Q: What is the target, and where does the antibody sit on it?

The target sequence is: MLFFYLVIYLFIGFCRYKVFKKAGREDAWAGFVPVYNAIVLSQIIKKPSWFFILFYVPFVFYYAYFVTGDKLGKGFGKGENSTVWGVIGLLTGLFVNMIAHAFGSDQFDSSAVPDETA

The starting antibody Fv is: VH: EVQLQQSGPELEKPGASVKISCKASGYTFTVYHMNWVKQSNGKSLEWIGNIFPATGRTSYNQKFKGRATLTVDKSSSTAYMQLKSLTSEDSAVYYCARTNNQYEGMDYWGQGTTLTVSS VL: DIQMTQSPASLSASVGETVTITCRASKNVYYYLAWYQQKQGKSPQLLVYNANNLLEGVPSRFSGSGSGTQFSLKINSLQPEDFGSYYCQHHYNNLYTFGGGTKLEIK

Folding the sequences together gives this model.
């Protein structure tokens, strides 16, 4: 039981690692670190670092997953289809998003992620 | 360990073209934007444009659009800036500079390439 | 287009003094502003990012402040190695504009 959870965690951690590397993070190893991976992800999508808290707030985490999926989609060149990736993020808790972006051929372009106005 | 090594000084005549190189080392070349910046009279700085090496996507300052062309060679981790239709006003020092994606600032700069355009 | 107005254009100060350089944007650039230092004969170096964050390795006597359209770089207890030129630069909407620069001379 614990072994399977560890394997799944390490796999998704590796997917996050690859996504963070594509985003040019020097701290891409954060993909394996609980909590810190959410902070790094918030920075990649150009949200304040405290945005990661929303992933742990009941009902609000649906919004956080959608926004993150959408903005990652924009960074990975999905353009008009980024909303679909927002929905996938909401429905899968970003699980499908991380796998797809980690192993896909698309490159991450930070200039395609809109600047935060707040 | 991050280093940006630019090509040497250039001397050109008005109307000619020049191509300046910037060789990157010490980091993953394809995941950071490369910027080009002009410094006139040792004082004013002007952003020329940038290129994303992974895709070749470019953005240009409107002032240089049509005259400047930014390219990369991913196999050699080298960025290039070509400037056409040179005038004496193009005499300046040109820098390449990497954008740090975390800070969205230019954290590493090349040593500069002096371009002299004389009639 | 967003214009960056930097003042003063030049400044002379003694070692140990505190100086402030200001930068004004013609439009709101929020916190998307950086400060650079350029020593004579050298390339520019990033000092401050996102208006008020010091890059690692930058002495704590440097501080950035401001948001929106008004920004400042403050240097406490000026040192001889602080001589040079300083530039502000916004990067709002992936466009980059530099201020006109401030030459800091140590008396």
């Amino acid at each position: 039981m614990l072994f399977f959870y560890l394997v799944i965690y390490l796999f998704i951690g590796f997917c996050r690692y690859k996504v963070f590397k594509k985003a040019g993070r020097e701290d891409a190893w954060a993909g394996f670190v609980p909590v810190y991976n959410a902070i790094v992800l918030s920075q990649i999508i150009k949200k304040p670092s405290w945005f990661f808290i929303l992933f742990y707030v009941p009902f609000v985490f649906y919004y956080a997953y959608f926004v993150t999926g959408d903005k990652l989609g924009k960074g990975f060149g999905k353009g008009e289809n980024s909303t679909v990736w927002g929905v996938i993020g909401l429905l899968t808790g970003l699980f499908v998003n991380m796998i797809a972006h980690a192993f896909g051929s698309d490159q991450f372009d930070s200039s395609a992620v809109p600047d935060e106005t707040a | 360990e991050v280093q940006l090594q630019q090509s040497g000084p250039e001397l050109e005549k008005p109307g000619a073209s020049v191509k300046i190189s910037c060789k990157a080392s010490g980091y993953t070349f394809t995941v950071y934007h490369m910027n080009w910046v002009k410094q006139s009279n040792g004082k004013s700085l002007e952003w020329i444009g940038n290129i994303f090496p992974a895709t070749g996507r470019t953005s240009y300052n409107q002032k240089f659009k049509g005259r400047a062309t930014l390219t990369v060679d991913k196999s050699s981790s080298t960025a290039y800036m070509q400037l056409k239709s040179l005038t004496s006003e193009d005499s300046a020092v040109y820098y390449c500079a990497r954008t740090n994606n975390q800070y969205e600032g230019m954290d590493y700069w090349g040593q500069g390439t002096t371009l002299t355009v004389s009639s | 287009d967003i214009q960056m107005t930097q003042s003063p254009a030049s400044l002379s100060a003694s070692v140990g003094e505190t100086v402030t350089i200001t930068c004004r944007a013609s439009k709101n650039v929020y916190y998307y502003l950086a400060w650079y230092q350029q020593k004579q004969g050298k390339s520019p170096q990033l000092l401050v990012y996102n208006a008020n964050n010091l890059l690692e390795g930058v002495p704590s006597r440097f501080s950035g402040s401001g948001s929106g359209t008004q920004f400042s770089l403050k240097i406490n207890s000026l040192q001889p190695e602080d001589f040079g030129s300083y530039y502000c630069q916004h990067h709002y909407n992936n466009l980059y504009t530099f201020g006109g620069g401030t030459k800091l001379e140590i008396k």

A: The target is a bacterial signal peptidase I, possibly just one domain of it. The site combines helix and loop residues from Lys21 to Asp27, a loop from Lys46 to Pro48, and the acidic C-terminal stretch from Gln107 to Ala118. Every structure here is a prediction, and every statement about binding is inferred from those structures, with nothing measured.

HC and LC mark the antibody's heavy and light chain residues, numbered sequentially along each chain. The template is the best design so far, initially the starting Fv.

Q: What does LC Val29→Ile do?

A: LC Val29, in CDR-L1, has no lasting contact with the target. The mutant ranks about level with the template, which stays as it is. Isoleucine makes no lasting contact either, so its extra methyl group probably has nothing to offer the interface.

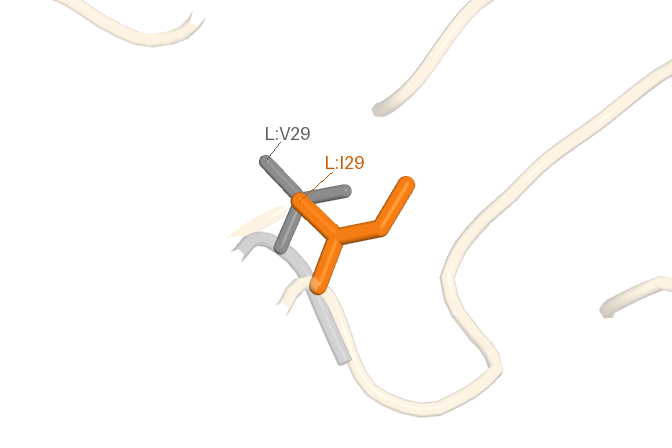
LC Val29→Ile is shown with the old side chain in gray and the new one in orange, and no target residue, otherwise blue, is near enough to draw. In every panel, a dashed line is a polar contact in that particular model; the text follows the consensus of the predictions, so the two can differ.

Q: And next door, LC Asn28→His?

A: LC Asn28 also makes no consistent target contact. Predicted affinity is essentially unchanged, and the mutation is set aside. The histidine ring likewise finds no partner, which likely explains the indifference.

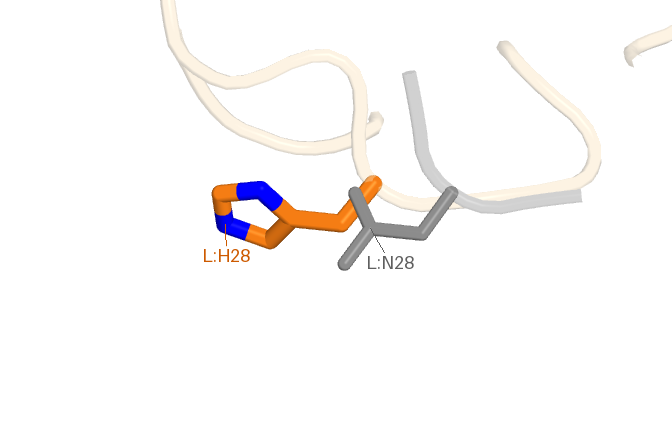
LC Asn28→His is shown, with no target residue close enough to appear.

Q: What about LC Tyr31→Glu?

A: This CDR-L1 tyrosine only grazes the target's Glu116 and Ala118. The mutant scores about the same as the template and is not kept. Glutamate loses those light contacts, while LC Tyr30 gains a hydrogen bond to the backbone of target Ala118. The ring apparently contributes little in this template.

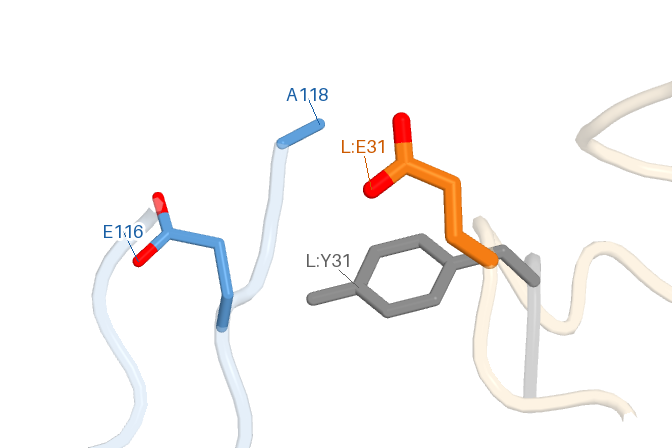
LC Tyr31→Glu is shown with target Glu116 and Ala118.

Q: On the heavy chain, how does HC Arg98→Ile fare?

A: HC Arg98, at the base of CDR-H3, forms a salt bridge with target Glu26. Predicted affinity holds steady, and the template keeps arginine. Isoleucine has no lasting target contact, so the bridge seems dispensable. A charge pair can be worth little when both partners give up water to form it.

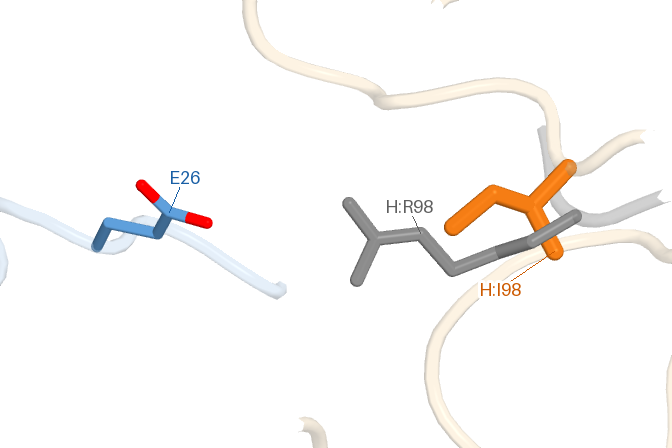
HC Arg98→Ile is shown with target Glu26.

Q: What happens with HC Phe52→Lys?

A: The phenylalanine, in CDR-H2, lies against target Phe108 and Asp109. The mutation is expected to reduce affinity sharply and is dropped. The complex can no longer be modelled with confidence, so there are no new contacts to read. Lysine might in principle pair with Asp109, but a flexible, charged chain is probably a poor substitute for a flat ring beside Phe108.

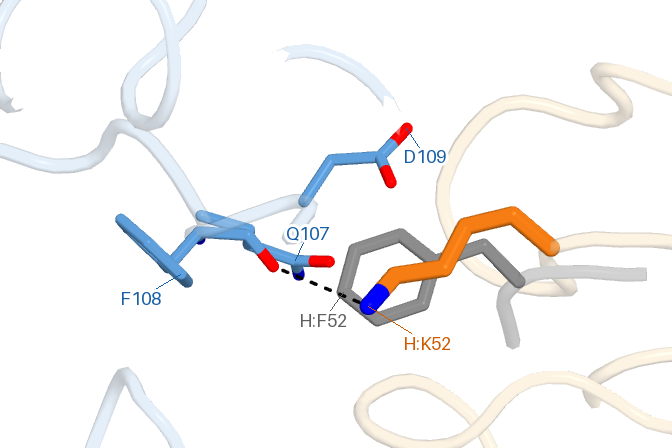
HC Phe52→Lys is shown with target Gln107, Phe108 and Asp109.

Q: And HC Asn101→Trp?

A: This CDR-H3 asparagine hydrogen-bonds to the backbone of target Ala23. The mutant ranks far lower than the template, so asparagine stays. No reliable binding arrangement emerges for it. Plausibly, the bulky indole neither fits the space nor reproduces the small amide's hydrogen bond.

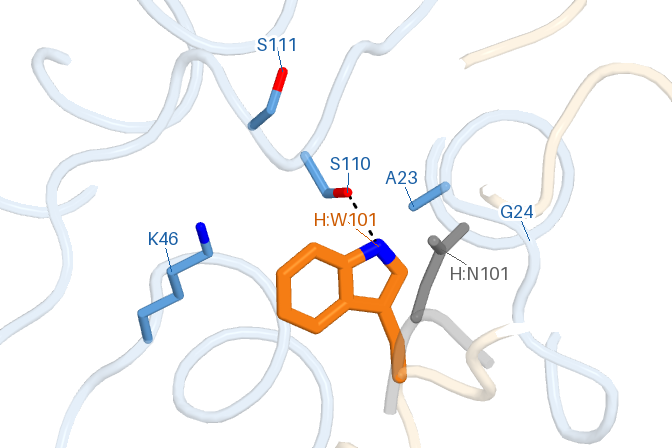
HC Asn101→Trp is shown with target Ala23, Gly24, Lys46, Ser110 and Ser111.

Q: In CDR-L3, what does LC Tyr92→Val do?

A: The tyrosine rests against target Asp115. Predicted affinity is about the same, and the template is unchanged. Valine only brushes target Asp115 and Thr117. Elsewhere, LC Asn94 loses its hydrogen bond to the backbone of target Ser111, and HC Asp107 comes near the similarly charged target Glu26. The contacts look poorer and do not explain the tie, but the large ring appears not to be essential.

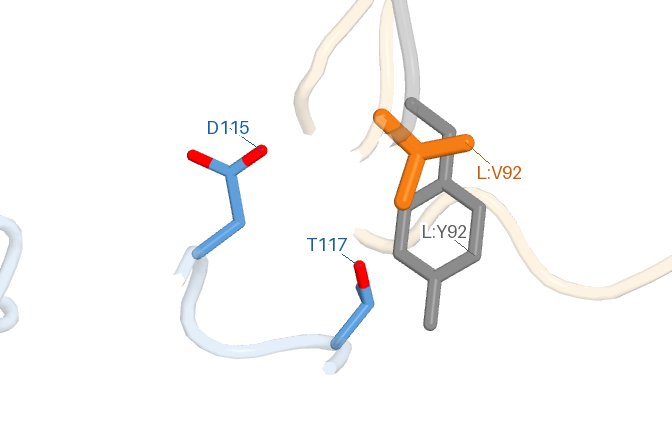
LC Tyr92→Val is shown with target Asp115 and Thr117.

Q: What about HC Glu104→Gln?

A: This CDR-H3 glutamate makes a salt bridge with target Lys46, but also sits near the negative charge of target Asp115. The mutant ranks alongside the template and is not carried forward. Glutamine makes only glancing contact with target Lys46 and Ser110. Removing the charge takes away an attraction and a repulsion, which may roughly cancel.

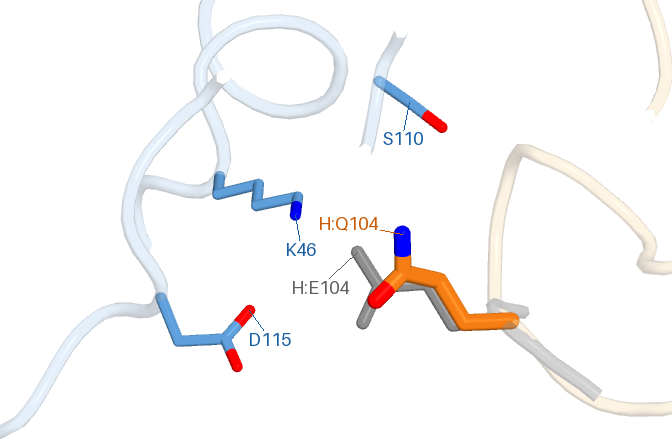
HC Glu104→Gln is shown with target Lys46, Ser110 and Asp115.

Q: How does LC His91→Arg turn out?

A: LC His91, in CDR-L3, only just reaches target Asp115. Predicted affinity increases, and this mutant becomes the template. Arginine forms a salt bridge with Asp115, as suits a longer side chain with a dependable positive charge. That likely outweighs its nearness to the positive target Lys46 and the loss of the hydrogen bond from LC Asn94 to the Ser111 backbone.

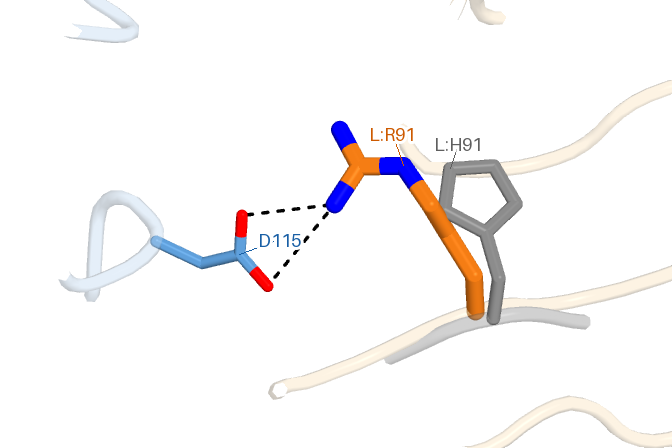
LC His91→Arg is shown with target Asp115.

Q: In the same loop, what about LC Asn94→Ser?

A: In the current template, the asparagine sits against target Ser111. The mutant scores below the template and is discarded. Serine makes only faint contact with target Ser111 and Asp115. It is probably too short to preserve the fit, which seems to matter even without the earlier hydrogen bond.

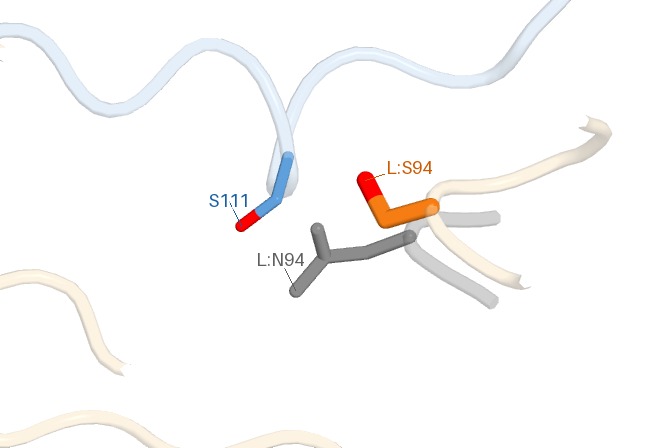
LC Asn94→Ser is shown with target Ser111.

Q: What does LC Tyr30→Thr do?

A: This CDR-L1 tyrosine, which lay against target Thr117 at the start, now lies against the terminal Ala118. The mutation is expected to enhance affinity, and it joins LC Arg91 in the template. Threonine keeps the Ala118 contact, and LC Asn28 now meets that residue too. The smaller side chain may let the target's tail settle closer to the loop.

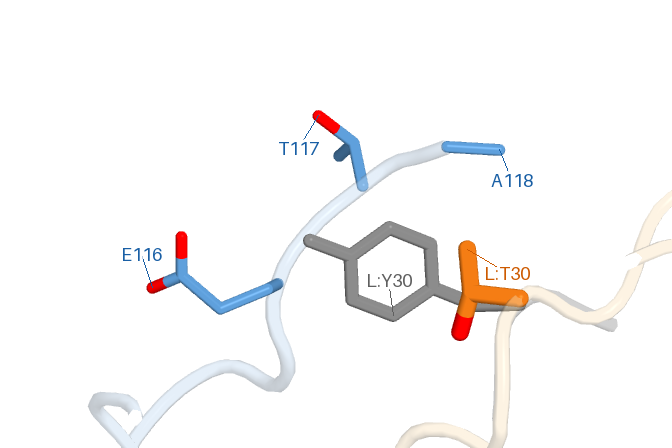
LC Tyr30→Thr is shown with target Glu116, Thr117 and Ala118.

Q: What comes of LC Asn28→His + LC Tyr96→Trp?

A: LC Asn28 now contacts target Ala118, while LC Tyr96, in CDR-L3, has no persistent target contact. Predicted affinity is higher, and both mutations enter the template. Histidine merely skims Ala118, and tryptophan has no persistent contact either.

Elsewhere, HC Gln102 gains a hydrogen bond to the backbone of target Glu26, LC Tyr31 settles against target Pro48, and LC Tyr32 loses its hydrogen bond to the backbone of target Glu116. This suggests an indirect effect on how the loops sit. Neither mutation can take the credit: the histidine was neutral alone, but on an earlier template, and the tryptophan has not been seen alone.

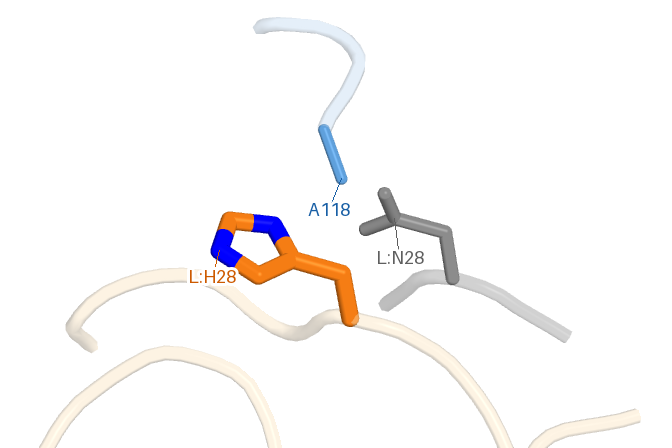
LC Asn28→His is shown with target Ala118.

Q: And HC Met106→Leu?

A: The methionine, in CDR-H3, does not consistently touch the target. The mutant ranks about even with the template, which retains methionine. Leucine, similarly hydrophobic, makes no steady contact either. The salt bridge between HC Arg98 and target Glu26 disappears, again suggesting that it carries little weight.

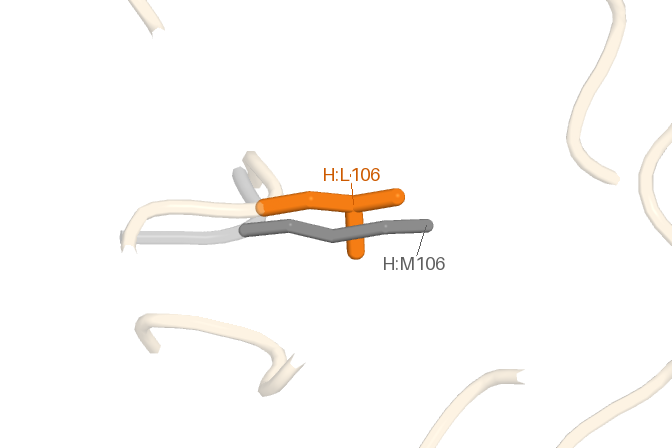
HC Met106→Leu is shown, with no target residue within drawing distance.

Q: What about HC Phe52→Trp + HC Gln102→Ser?

A: HC Phe52 lies across target Gln107, Phe108 and Asp109. HC Gln102, in CDR-H3, leans on target Arg25 and hydrogen-bonds to the Glu26 backbone. Predicted affinity decreases, so neither mutation is kept.

Tryptophan touches the same residues as phenylalanine, and serine keeps the hydrogen bond but loses Arg25. HC Ala54 loses contact with target Gln107, while HC Asn101 gains contact with target Gly24. The larger ring may nudge CDR-H2 away, or the shorter serine may leave a gap, but the two effects cannot be separated.

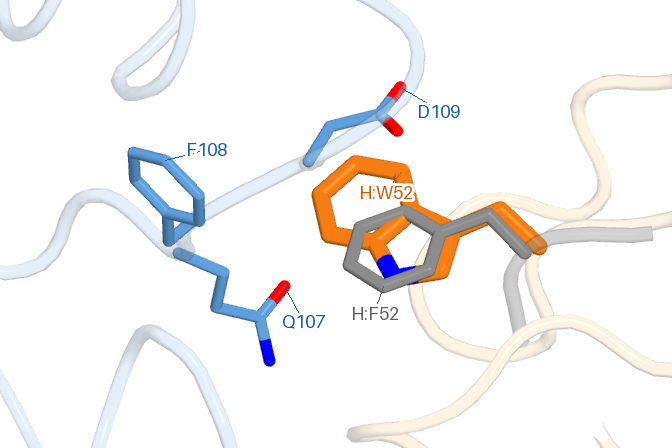
HC Phe52→Trp is shown with target Gln107, Phe108 and Asp109.

Q: Which design is best overall?

A: The one carrying LC Asn28→His + LC Tyr30→Thr + LC His91→Arg + LC Tyr96→Trp, with the heavy chain unchanged. It ranks far higher than the starting Fv, and its interface is predicted with confidence.

Its sequence is: VH: EVQLQQSGPELEKPGASVKISCKASGYTFTVYHMNWVKQSNGKSLEWIGNIFPATGRTSYNQKFKGRATLTVDKSSSTAYMQLKSLTSEDSAVYYCARTNNQYEGMDYWGQGTTLTVSS VL: DIQMTQSPASLSASVGETVTITCRASKHVTYYLAWYQQKQGKSPQLLVYNANNLLEGVPSRFSGSGSGTQFSLKINSLQPEDFGSYYCQHRYNNLWTFGGGTKLEIK

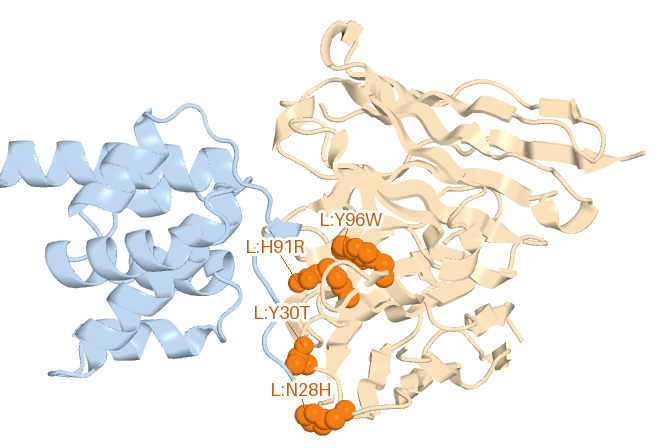
The whole final complex is shown with the target in pale blue, the antibody in pale orange and the side chains that differ from the start as orange spheres.

Q: So what does this target want from a binder?

A: On the heavy chain, the predictions favor phenylalanine at HC 52 against target Gln107 to Asp109, and a small hydrogen-bonding amide at HC 101 by the Ala23 backbone. HC His33 and HC Arg57 also engage Asp109, and HC Tyr32 bonds to the Gly24 backbone, though no mutant tests them.

On the light chain, they favor arginine at LC 91 to pair with target Asp115, asparagine at LC 94 against Ser111, and the compact threonine at LC 30 near the target's tail. LC His28 and LC Trp96 are favored as a pair. LC Tyr32, LC Tyr92 and LC Asn93 also surround Asp115, although LC 92 tolerates valine.

The predictions argue most strongly against lysine at HC 52 and tryptophan at HC 101. They also disfavor serine at LC 94 and the combination of HC Trp52 with HC Ser102. Salt bridges need judging individually: gaining the one to Asp115 accompanies higher predicted affinity, while removing those from HC Arg98 or HC Glu104 makes little difference.